The target is the replication protein RepA from the TACK group, possibly a single domain of it.

Target sequence: MRISVISEIYPGQKALLIGIVVQSLENYIIVDDGTGKARVYSDQASKFRPKTPVLVAGMVRSAEEGMREIEAEAVVDVSGISLKDLSEVRVLMAKVYDIEREMMRRDVR

Starting binder sequence: DEEEEEEKIFEIIFEFISKRLDRVPKRKKRKKSPEELKKYKEQVDEVMKNLYKIKDRARSQGNFFLAELLEFLLEELKRLKKFLQ

The predicted pose of the binder on its target:
Amino acid sequence: MRISVISEIYPGQKALLIGIVVQSLENYIIVDDGTGKARVYSDQASKFRPKTPVLVAGMVRSAEEGMREIEAEAVVDVSGISLKDLSEVRVLMAKVYDIEREMMRRDVR
Amino acid sequence: DEEEEEEKIFEIIFEFISKRLDRVPKRKKRKKSPEELKKYKEQVDEVMKNLYKIKDRARSQGNFFLAELLEFLLEELKRLKKFLQ
């Protein structure tokens, strides 16, 4: 399973995405990840307040024009992640990116 | 504003991890010598070692979400390492 962006999800896909809750209702939340907005159906939807960063894992019901819809298997509040730890991970992943790029080069000018 | 900074950091991590995970090849034919592949494997092992350290620290500090993200990332790196063999 790979992390998706809301603008690129499609029906029938299992999606893992991270975004900000912009609206919370009884049966769903609206999550914005900077590429789009998704309606995320969850029995736990009312627990999440606007401006809460969340991780969403679920099945994409619809990705037609207008509103993407996801049936959530899990919605997790991810507030409080350490900025220092995130920065360290970012540096390490930059190294992996460089390795992958070198591994995949076929031609050099 | 801590909430805005946290949102920015999440967007950065999300974008970085998403781009990396989307770029991991599911299957590639080898294009490099065995010595080059061994070098890449060792470099990936070093990165994974350091990611495990961060995961353990995150778990001990109660940052369980970061620990789960790192576990997910480490599983993807294991797949990359497998293709380097």

All structures here are computed, and every effect on binding is an estimate from those models that no experiment has tested.

## Round 1: I9W and L80I

The predicted effect of I9W and L80I on affinity is detrimental. The first enlarges a hydrophobic side chain in the binder's first helix, and the second adds branching near the backbone of its third. Neither the starting binder nor the variant docks reliably, so contacts cannot explain the decline. The start remains the parent sequence, the best design so far.

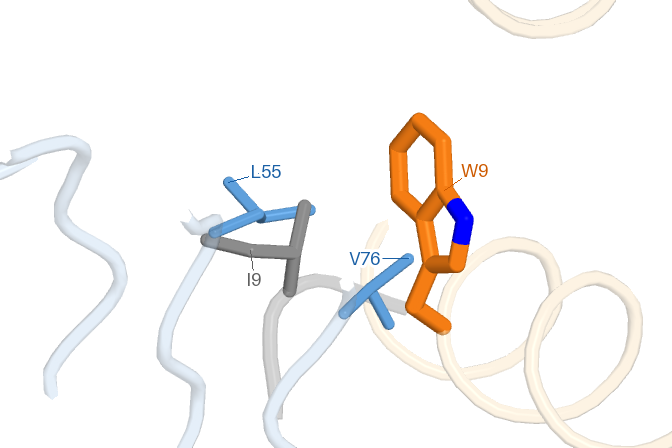
I9W near target L55 and V76, with the old binder overlaid on the new model, the old side chain gray, the new one orange and target residues blue. In every panel, a dashed line is a polar contact in that particular model; the description keeps to bonds found in a majority of the models.

## Round 2: P25W and V47Y

P25W and V47Y likely disfavor complex formation. They bring large aromatic rings into a binder loop and the second helix. The binding position is still uncertain, leaving the cause open, and both are dropped.

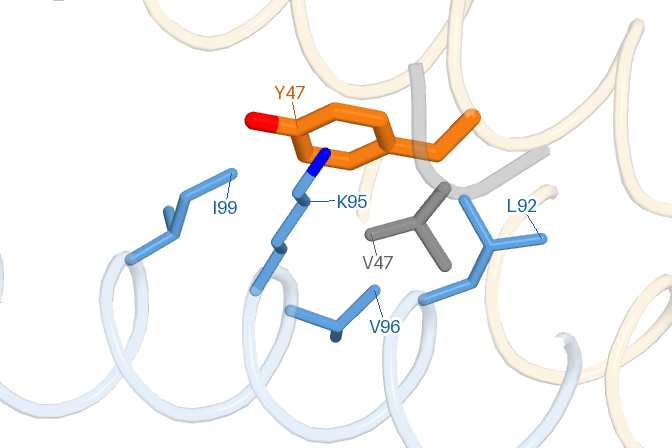
V47Y near target L92, K95, V96 and I99, with the old binder overlaid.

## Round 3: E6L, F16Y and L66N

Compared with the parent sequence, E6L, F16Y and L66N produce roughly equivalent predicted binding. The first helix loses a charge and gains a hydroxyl, while position 66 in the third becomes polar. With no dependable complex, the tie says little about these positions, and none of the substitutions is kept.

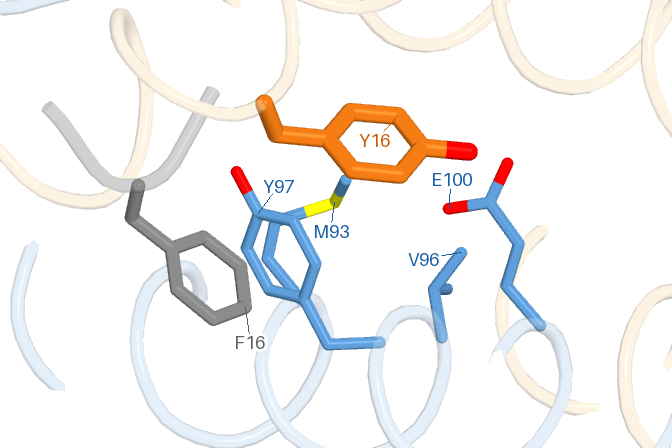
F16Y near target M93, V96, Y97 and E100, with the old binder overlaid.

## Round 4: E5I, A58V and L66K

Binding with E5I, A58V and L66K is expected to worsen. The first two helices gain branched hydrophobic residues and the third gains a positive charge. Docking remains too uncertain to supply a reason, and the parent sequence stands.

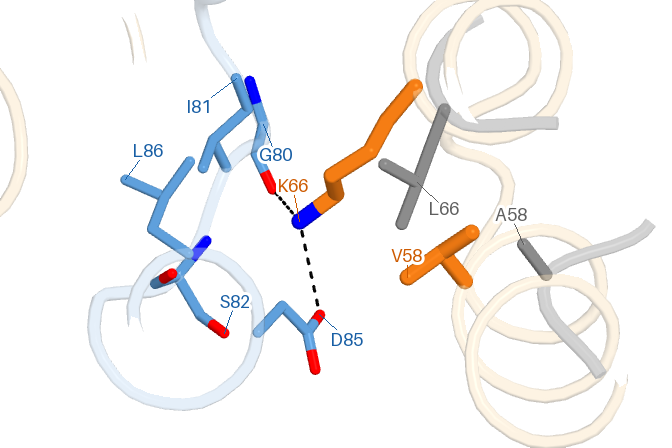
L66K and A58V near target G80, I81, S82, D85 and L86.

## Round 5: E15R and K28Y

The modeled effect of E15R and K28Y on affinity is beneficial. The binder now settles into a credible position. Y28, in a loop, rests against target M103 and M104, while R15 in the first helix only grazes target Y97. Flexible methionines fit well around aromatic rings, which may help anchor the loop, although the charge reversal at position 15 could also contribute. Both substitutions enter the parent sequence.

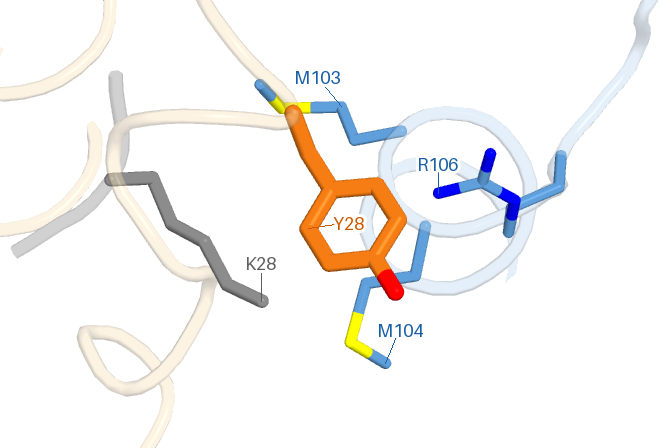
K28Y near target M103, M104 and R106, with the old binder overlaid.

## Round 6: I9F and Q43E

I9F and Q43E likely hinder complex formation. Binder I9 lies against target L83 and L86, whereas F9 keeps only L86. In the second helix, Q43 packs against target I99, which E43 merely brushes. The binder also shifts, pulling its L21 from target V96 and its V24 from M103 and M104. Thinner hydrophobic packing plausibly explains the decline, and the pair is discarded.

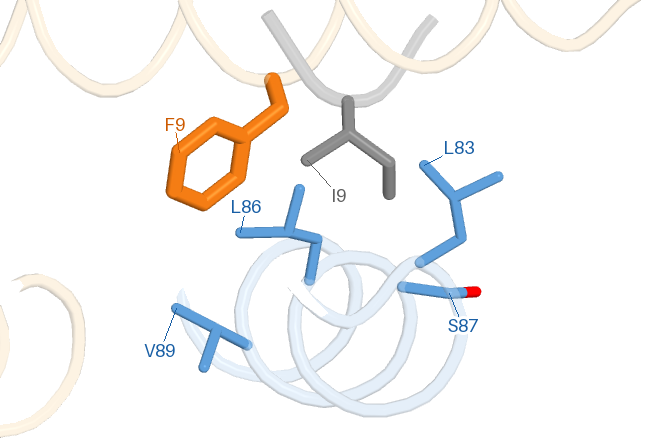
I9F near target L83, L86, S87 and V89.

## Round 7: I9M, F10V and N63M

Relative to the parent sequence, I9M, F10V and N63M give much looser predicted binding. Beforehand, binder I9 meets target L83 and L86, F10 meets target I18, and the loop residue N63 skims target G80, I81 and S82. The variant has no reliable placement. Shrinking F10 may remove useful nonpolar surface, but the three effects cannot be separated, and none is retained.

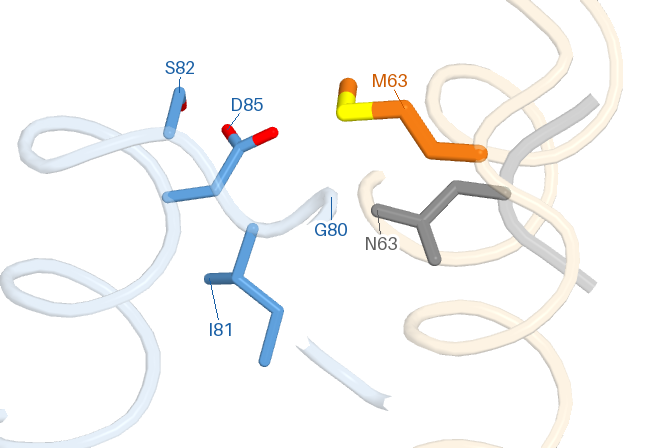
N63M near target G80, I81, S82 and D85.

## Round 8: F72Q, E76T and L84A

Binding with F72Q, E76T and L84A is predicted to weaken. Of these third-helix residues, only L84 holds a steady target contact, with M103, and the variant no longer docks convincingly. Alanine may be too short to reach that methionine, or losing F72 may unsettle the binder's own fold. The parent sequence is unchanged.

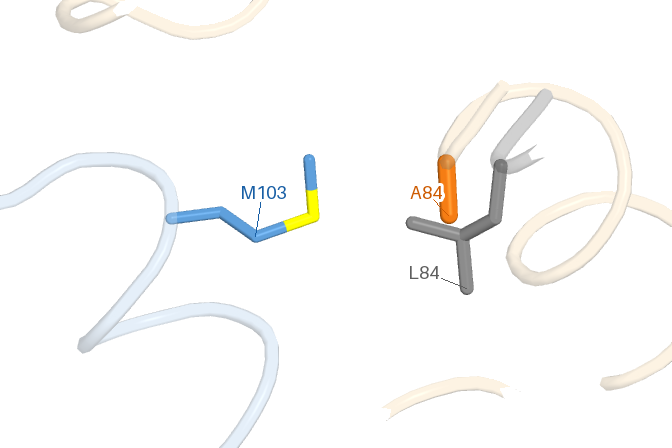
L84A near target M103, with the variant overlaid on the earlier complex.

## Round 9: I12L, L21F and L66I

The expected effect of I12L, L21F and L66I on affinity is unfavorable. In the parent sequence, I12 contacts target R90, L21 contacts V96 and Y97, and L66 contacts I81 and D85. The variant's placement is uncertain. All three positions stay hydrophobic, which suggests that shape matters as well as polarity. The set is rejected.

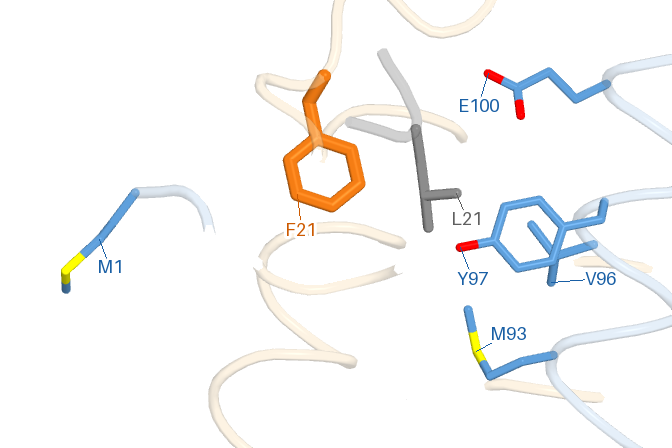
L21F near target M93, V96, Y97 and E100, with the variant overlaid on the earlier complex.

## Round 10: S18Q, K32L and V47I

S18Q, K32L and V47I likely leave complex formation largely unaffected. Binder position 18 makes no lasting contact either way, and I47 meets target L92, K95 and V96 just as valine does. L32 gives up the lysine's hydrogen bond to the target E102 backbone and most of its contact with M103.

As the binder shifts, its R30 takes over that hydrogen bond and its L80 reaches M103, while its L21 and V24 lose packing. Gains and losses appear to cancel, and the parent sequence stays.

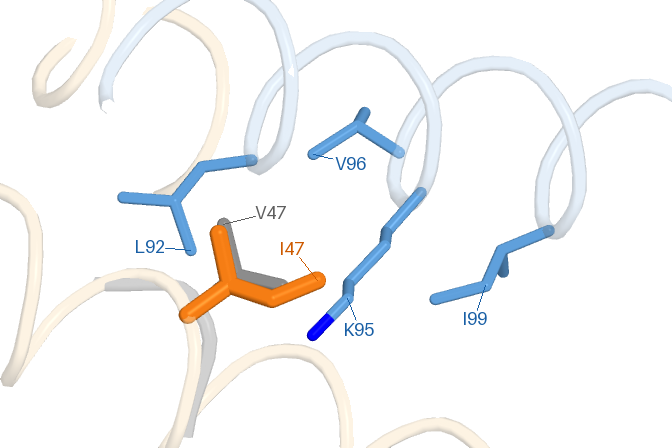
V47I near target L92, K95, V96 and I99, with the old binder overlaid.

## Round 11: I9V, R27F and L66F

Against the parent sequence, I9V, R27F and L66F produce tighter predicted binding. F66 preserves the leucine's contacts with target I81 and D85 and extends to L86 and V89. The smaller V9 keeps target L86 but loses L83, and loop position 27 has no consistent partner before or after. Fuller coverage of a hydrophobic patch by F66 is the most visible explanation, though it is not tested alone. All three are carried forward.

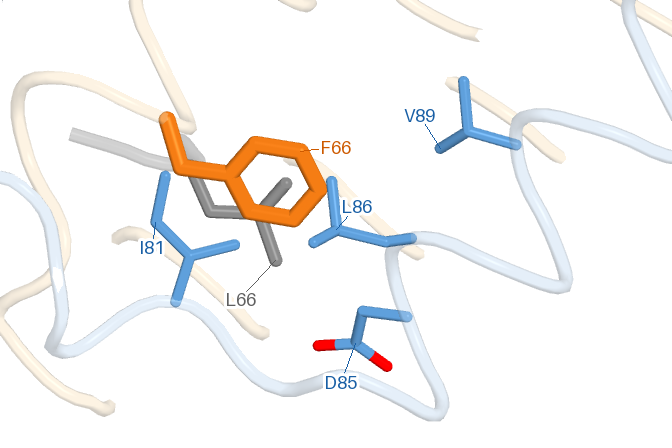
L66F near target I81, D85, L86 and V89.

## Round 12: R23V, Q43F and R57Q

Binding with R23V, Q43F and R57Q is predicted to worsen sharply. In the parent sequence, R57 in the second helix forms salt bridges with target D85 and E88, Q43 lies against target I99, and R23 has no stable partner. The variant lacks a credible docking position. Neutral glutamine cannot replace the charge pairing, a plausible cause, although the other substitutions may share responsibility. All are dropped.

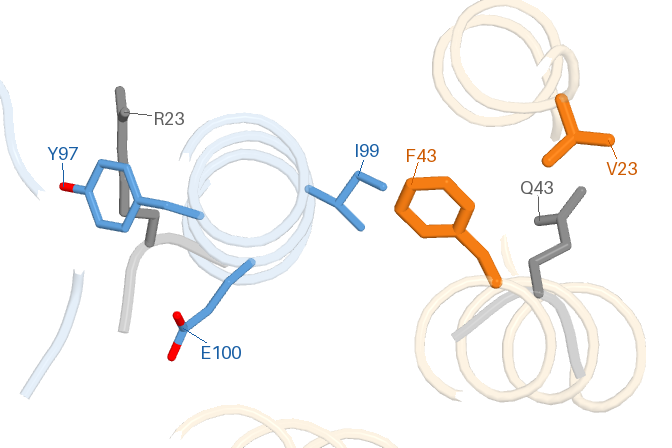
Q43F and R23V near target Y97, I99 and E100.

## Round 13: F16Y

No appreciable effect of F16Y on affinity is expected. Binder F16 lies on target M93, but in the shifted complex Y16 meets K14, A15, A57 and G58 and hydrogen-bonds to the G58 backbone. Binder I12 gains target E73 and A74. However, binder R15 comes close to the similarly charged target K14, and R57 loses its salt bridge to E88. These costs may offset the new packing, and the substitution is not adopted.

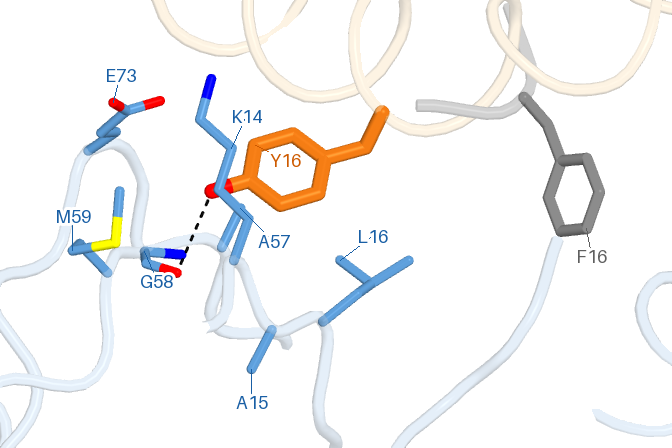
F16Y near target K14, A15, A57 and G58, with the old binder overlaid.

## Round 14: K8R, V9F and L77P

K8R, V9F and L77P likely favor complex formation. Their own contacts do not explain why: position 8 has no steady partner, F9 loses the valine's contact with target L86, and P77 touches target V96 as leucine does.

The binder does move. Its F16 trades target M93 for M1 and K14, and its P25 gains M104, while its V24 loses M103 and its L51 loses V89. Proline usually disturbs a helix and might encourage this rearrangement. All three join the parent sequence, including the F9 that was discarded in different company in round 6.

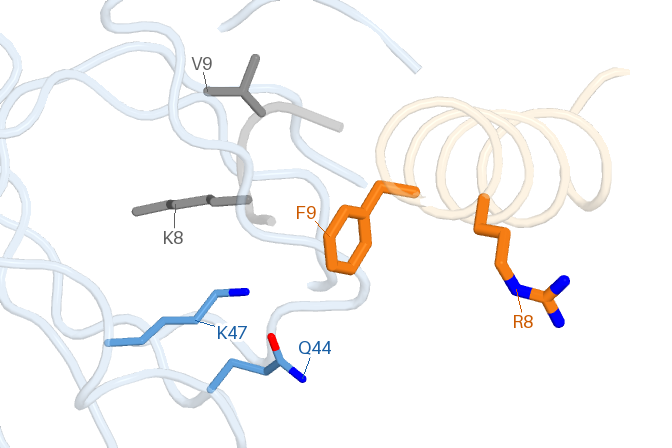
V9F and K8R near target Q44 and K47, with the old binder overlaid.

## Round 15: N63I

Compared with the parent sequence, N63I yields stronger predicted binding. In this binder loop, asparagine hydrogen-bonds to the target G80 backbone and contacts I81, while isoleucine keeps only the I81 contact. Binder F66 also loses target D85 and V89. A nonpolar side chain may suit I81 better and cost less to remove from water, but the contacts alone do not account for the gain. I63 is kept.

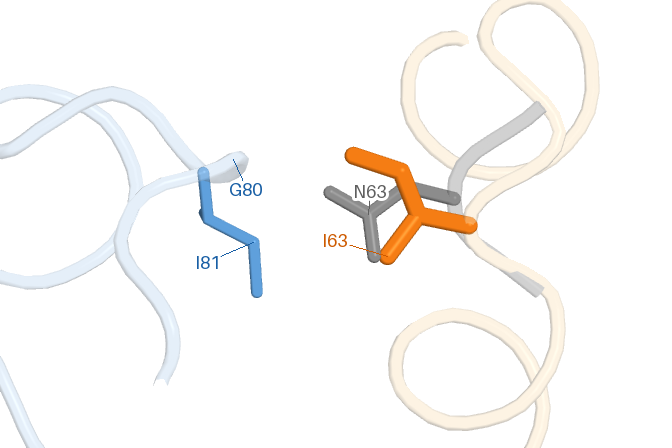
N63I near target G80 and I81.

## Round 16: L73I, P77M and L80F

Binding with L73I, P77M and L80F is expected to deteriorate greatly. Along the third helix, position 73 keeps target M93 but loses I3, position 77 stays on V96, and position 80 keeps I99 while exchanging E100 for M103.

Binder I13 gains target L16 and L55, and V24 gains E100. Yet P25 loses target M104, and F27 loses E100 and M103. The reshaped helix may disturb that loop's grip on the methionines. The set is discarded.

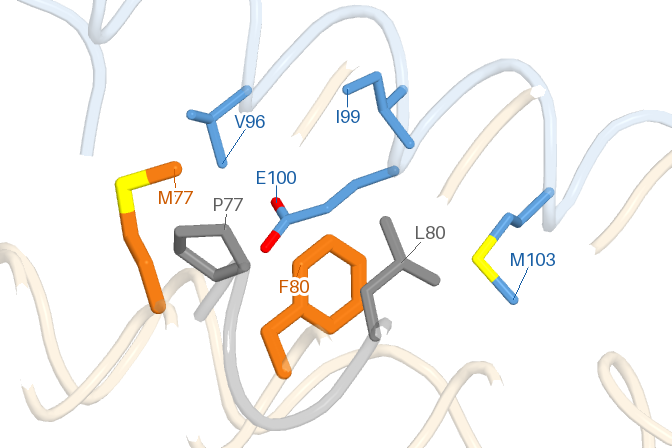
L80F and P77M near target V96, I99, E100 and M103.

## Round 17: L80A

The computed effect of L80A on affinity is strongly detrimental. Binder L80 sits against target I99 and E100, and with alanine the complex can no longer be placed reliably. This lone substitution suggests that leucine supplies essential packing, against the target or within the binder. Isoleucine and phenylalanine here also belong to poorer variants, though neither is tested alone. L80 stays.

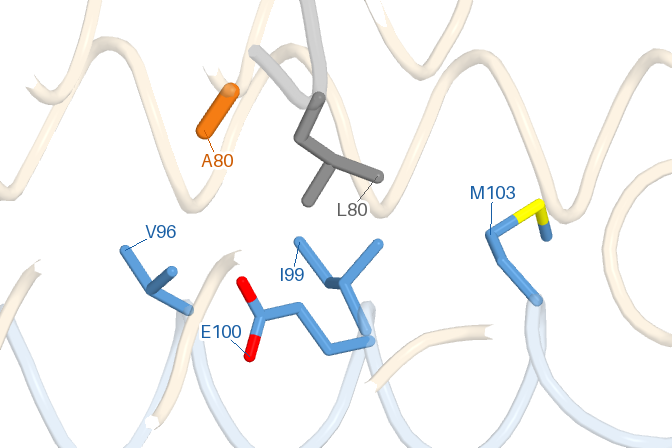
L80A near target V96, I99, E100 and M103, with the variant overlaid on the earlier complex.

## Round 18: K31R, L69V and L73R

K31R, L69V and L73R likely work against complex formation. Binder R31 gains a contact with target D107, while V69 loses the leucine's light touch on target L16 and L55. R73 keeps target M93, loses I3, and hydrogen-bonds to Y97 and the M1 backbone. Binder L51 and I63 also gain contacts. The cost of placing a charge in nonpolar surroundings may outweigh these additions, and the parent sequence is retained.

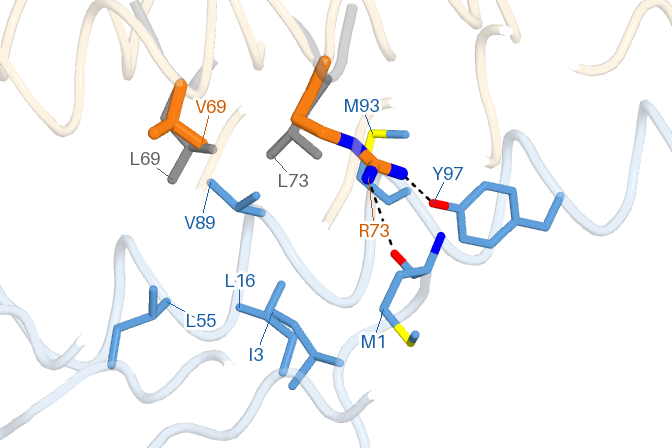
L73R and L69V near target M1, I3, L16, L55, M93 and Y97.

## Round 19: F16W

Relative to the parent sequence, F16W produces tighter predicted binding. Both rings contact target M1, K14 and A57, but tryptophan exchanges G58 and E73 for A15. Binder E5 now meets target A74 and hydrogen-bonds to the V75 backbone, and E6 reaches V76. Meanwhile, binder F27 loses target E100 and L73 loses I3. The broader ring may seat the first helix better on the target's strands, and W16 is carried forward.

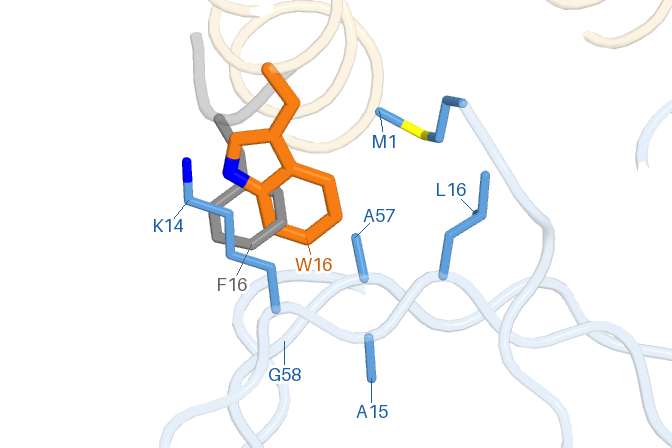
F16W near target M1, K14, A15, A57 and G58.

## What the predictions favor

The best design is the one from round 19, which docks with confidence and is predicted to bind far better than the start. Overall it carries K8R, I9F, E15R, F16W, R27F, K28Y, N63I, L66F and L77P.

Final binder sequence: DEEEEEERFFEIIFRWISKRLDRVPKFYKRKKSPEELKKYKEQVDEVMKNLYKIKDRARSQGIFFFAELLEFLLEEPKRLKKFLQ

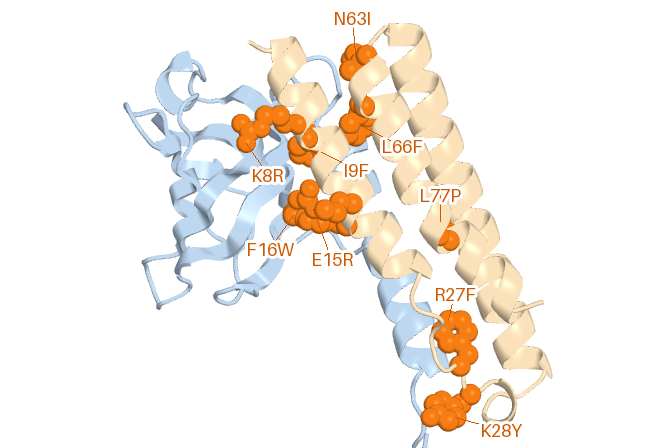
The whole final complex, with the target pale blue, the binder pale orange and side chains that differ from the start as orange spheres.

The models favor broad hydrophobic coverage of the target's strands and helices. On the strands, binder W16 covers target K14, A15 and A57, and F9 now lies across L16, L55, V56, A57, A74 and V76. Nearby, nonpolar binder I63, F65 and F66 cover the region around target L55 and I81.

Along the target's helical surface, aliphatic binder V47, L51, I54, L73 and L80 cover the stretch from V89 to I99. Aromatic loop residues F27 and Y28 meet target M103 and M104. Complementary charges complete the interface, with binder R15 pairing with target E73, R57 with D85, R20 and R79 with E100, and E36 with R109.

The clearest single-substitution evidence favors tryptophan at binder position 16, isoleucine at 63 and leucine at 80, where alanine is predicted to be very costly. Evidence from combined substitutions argues more tentatively against neutralizing R57, shortening L84, placing a charge at 73, or gaining hydrogen bonds at the expense of hydrophobic fit.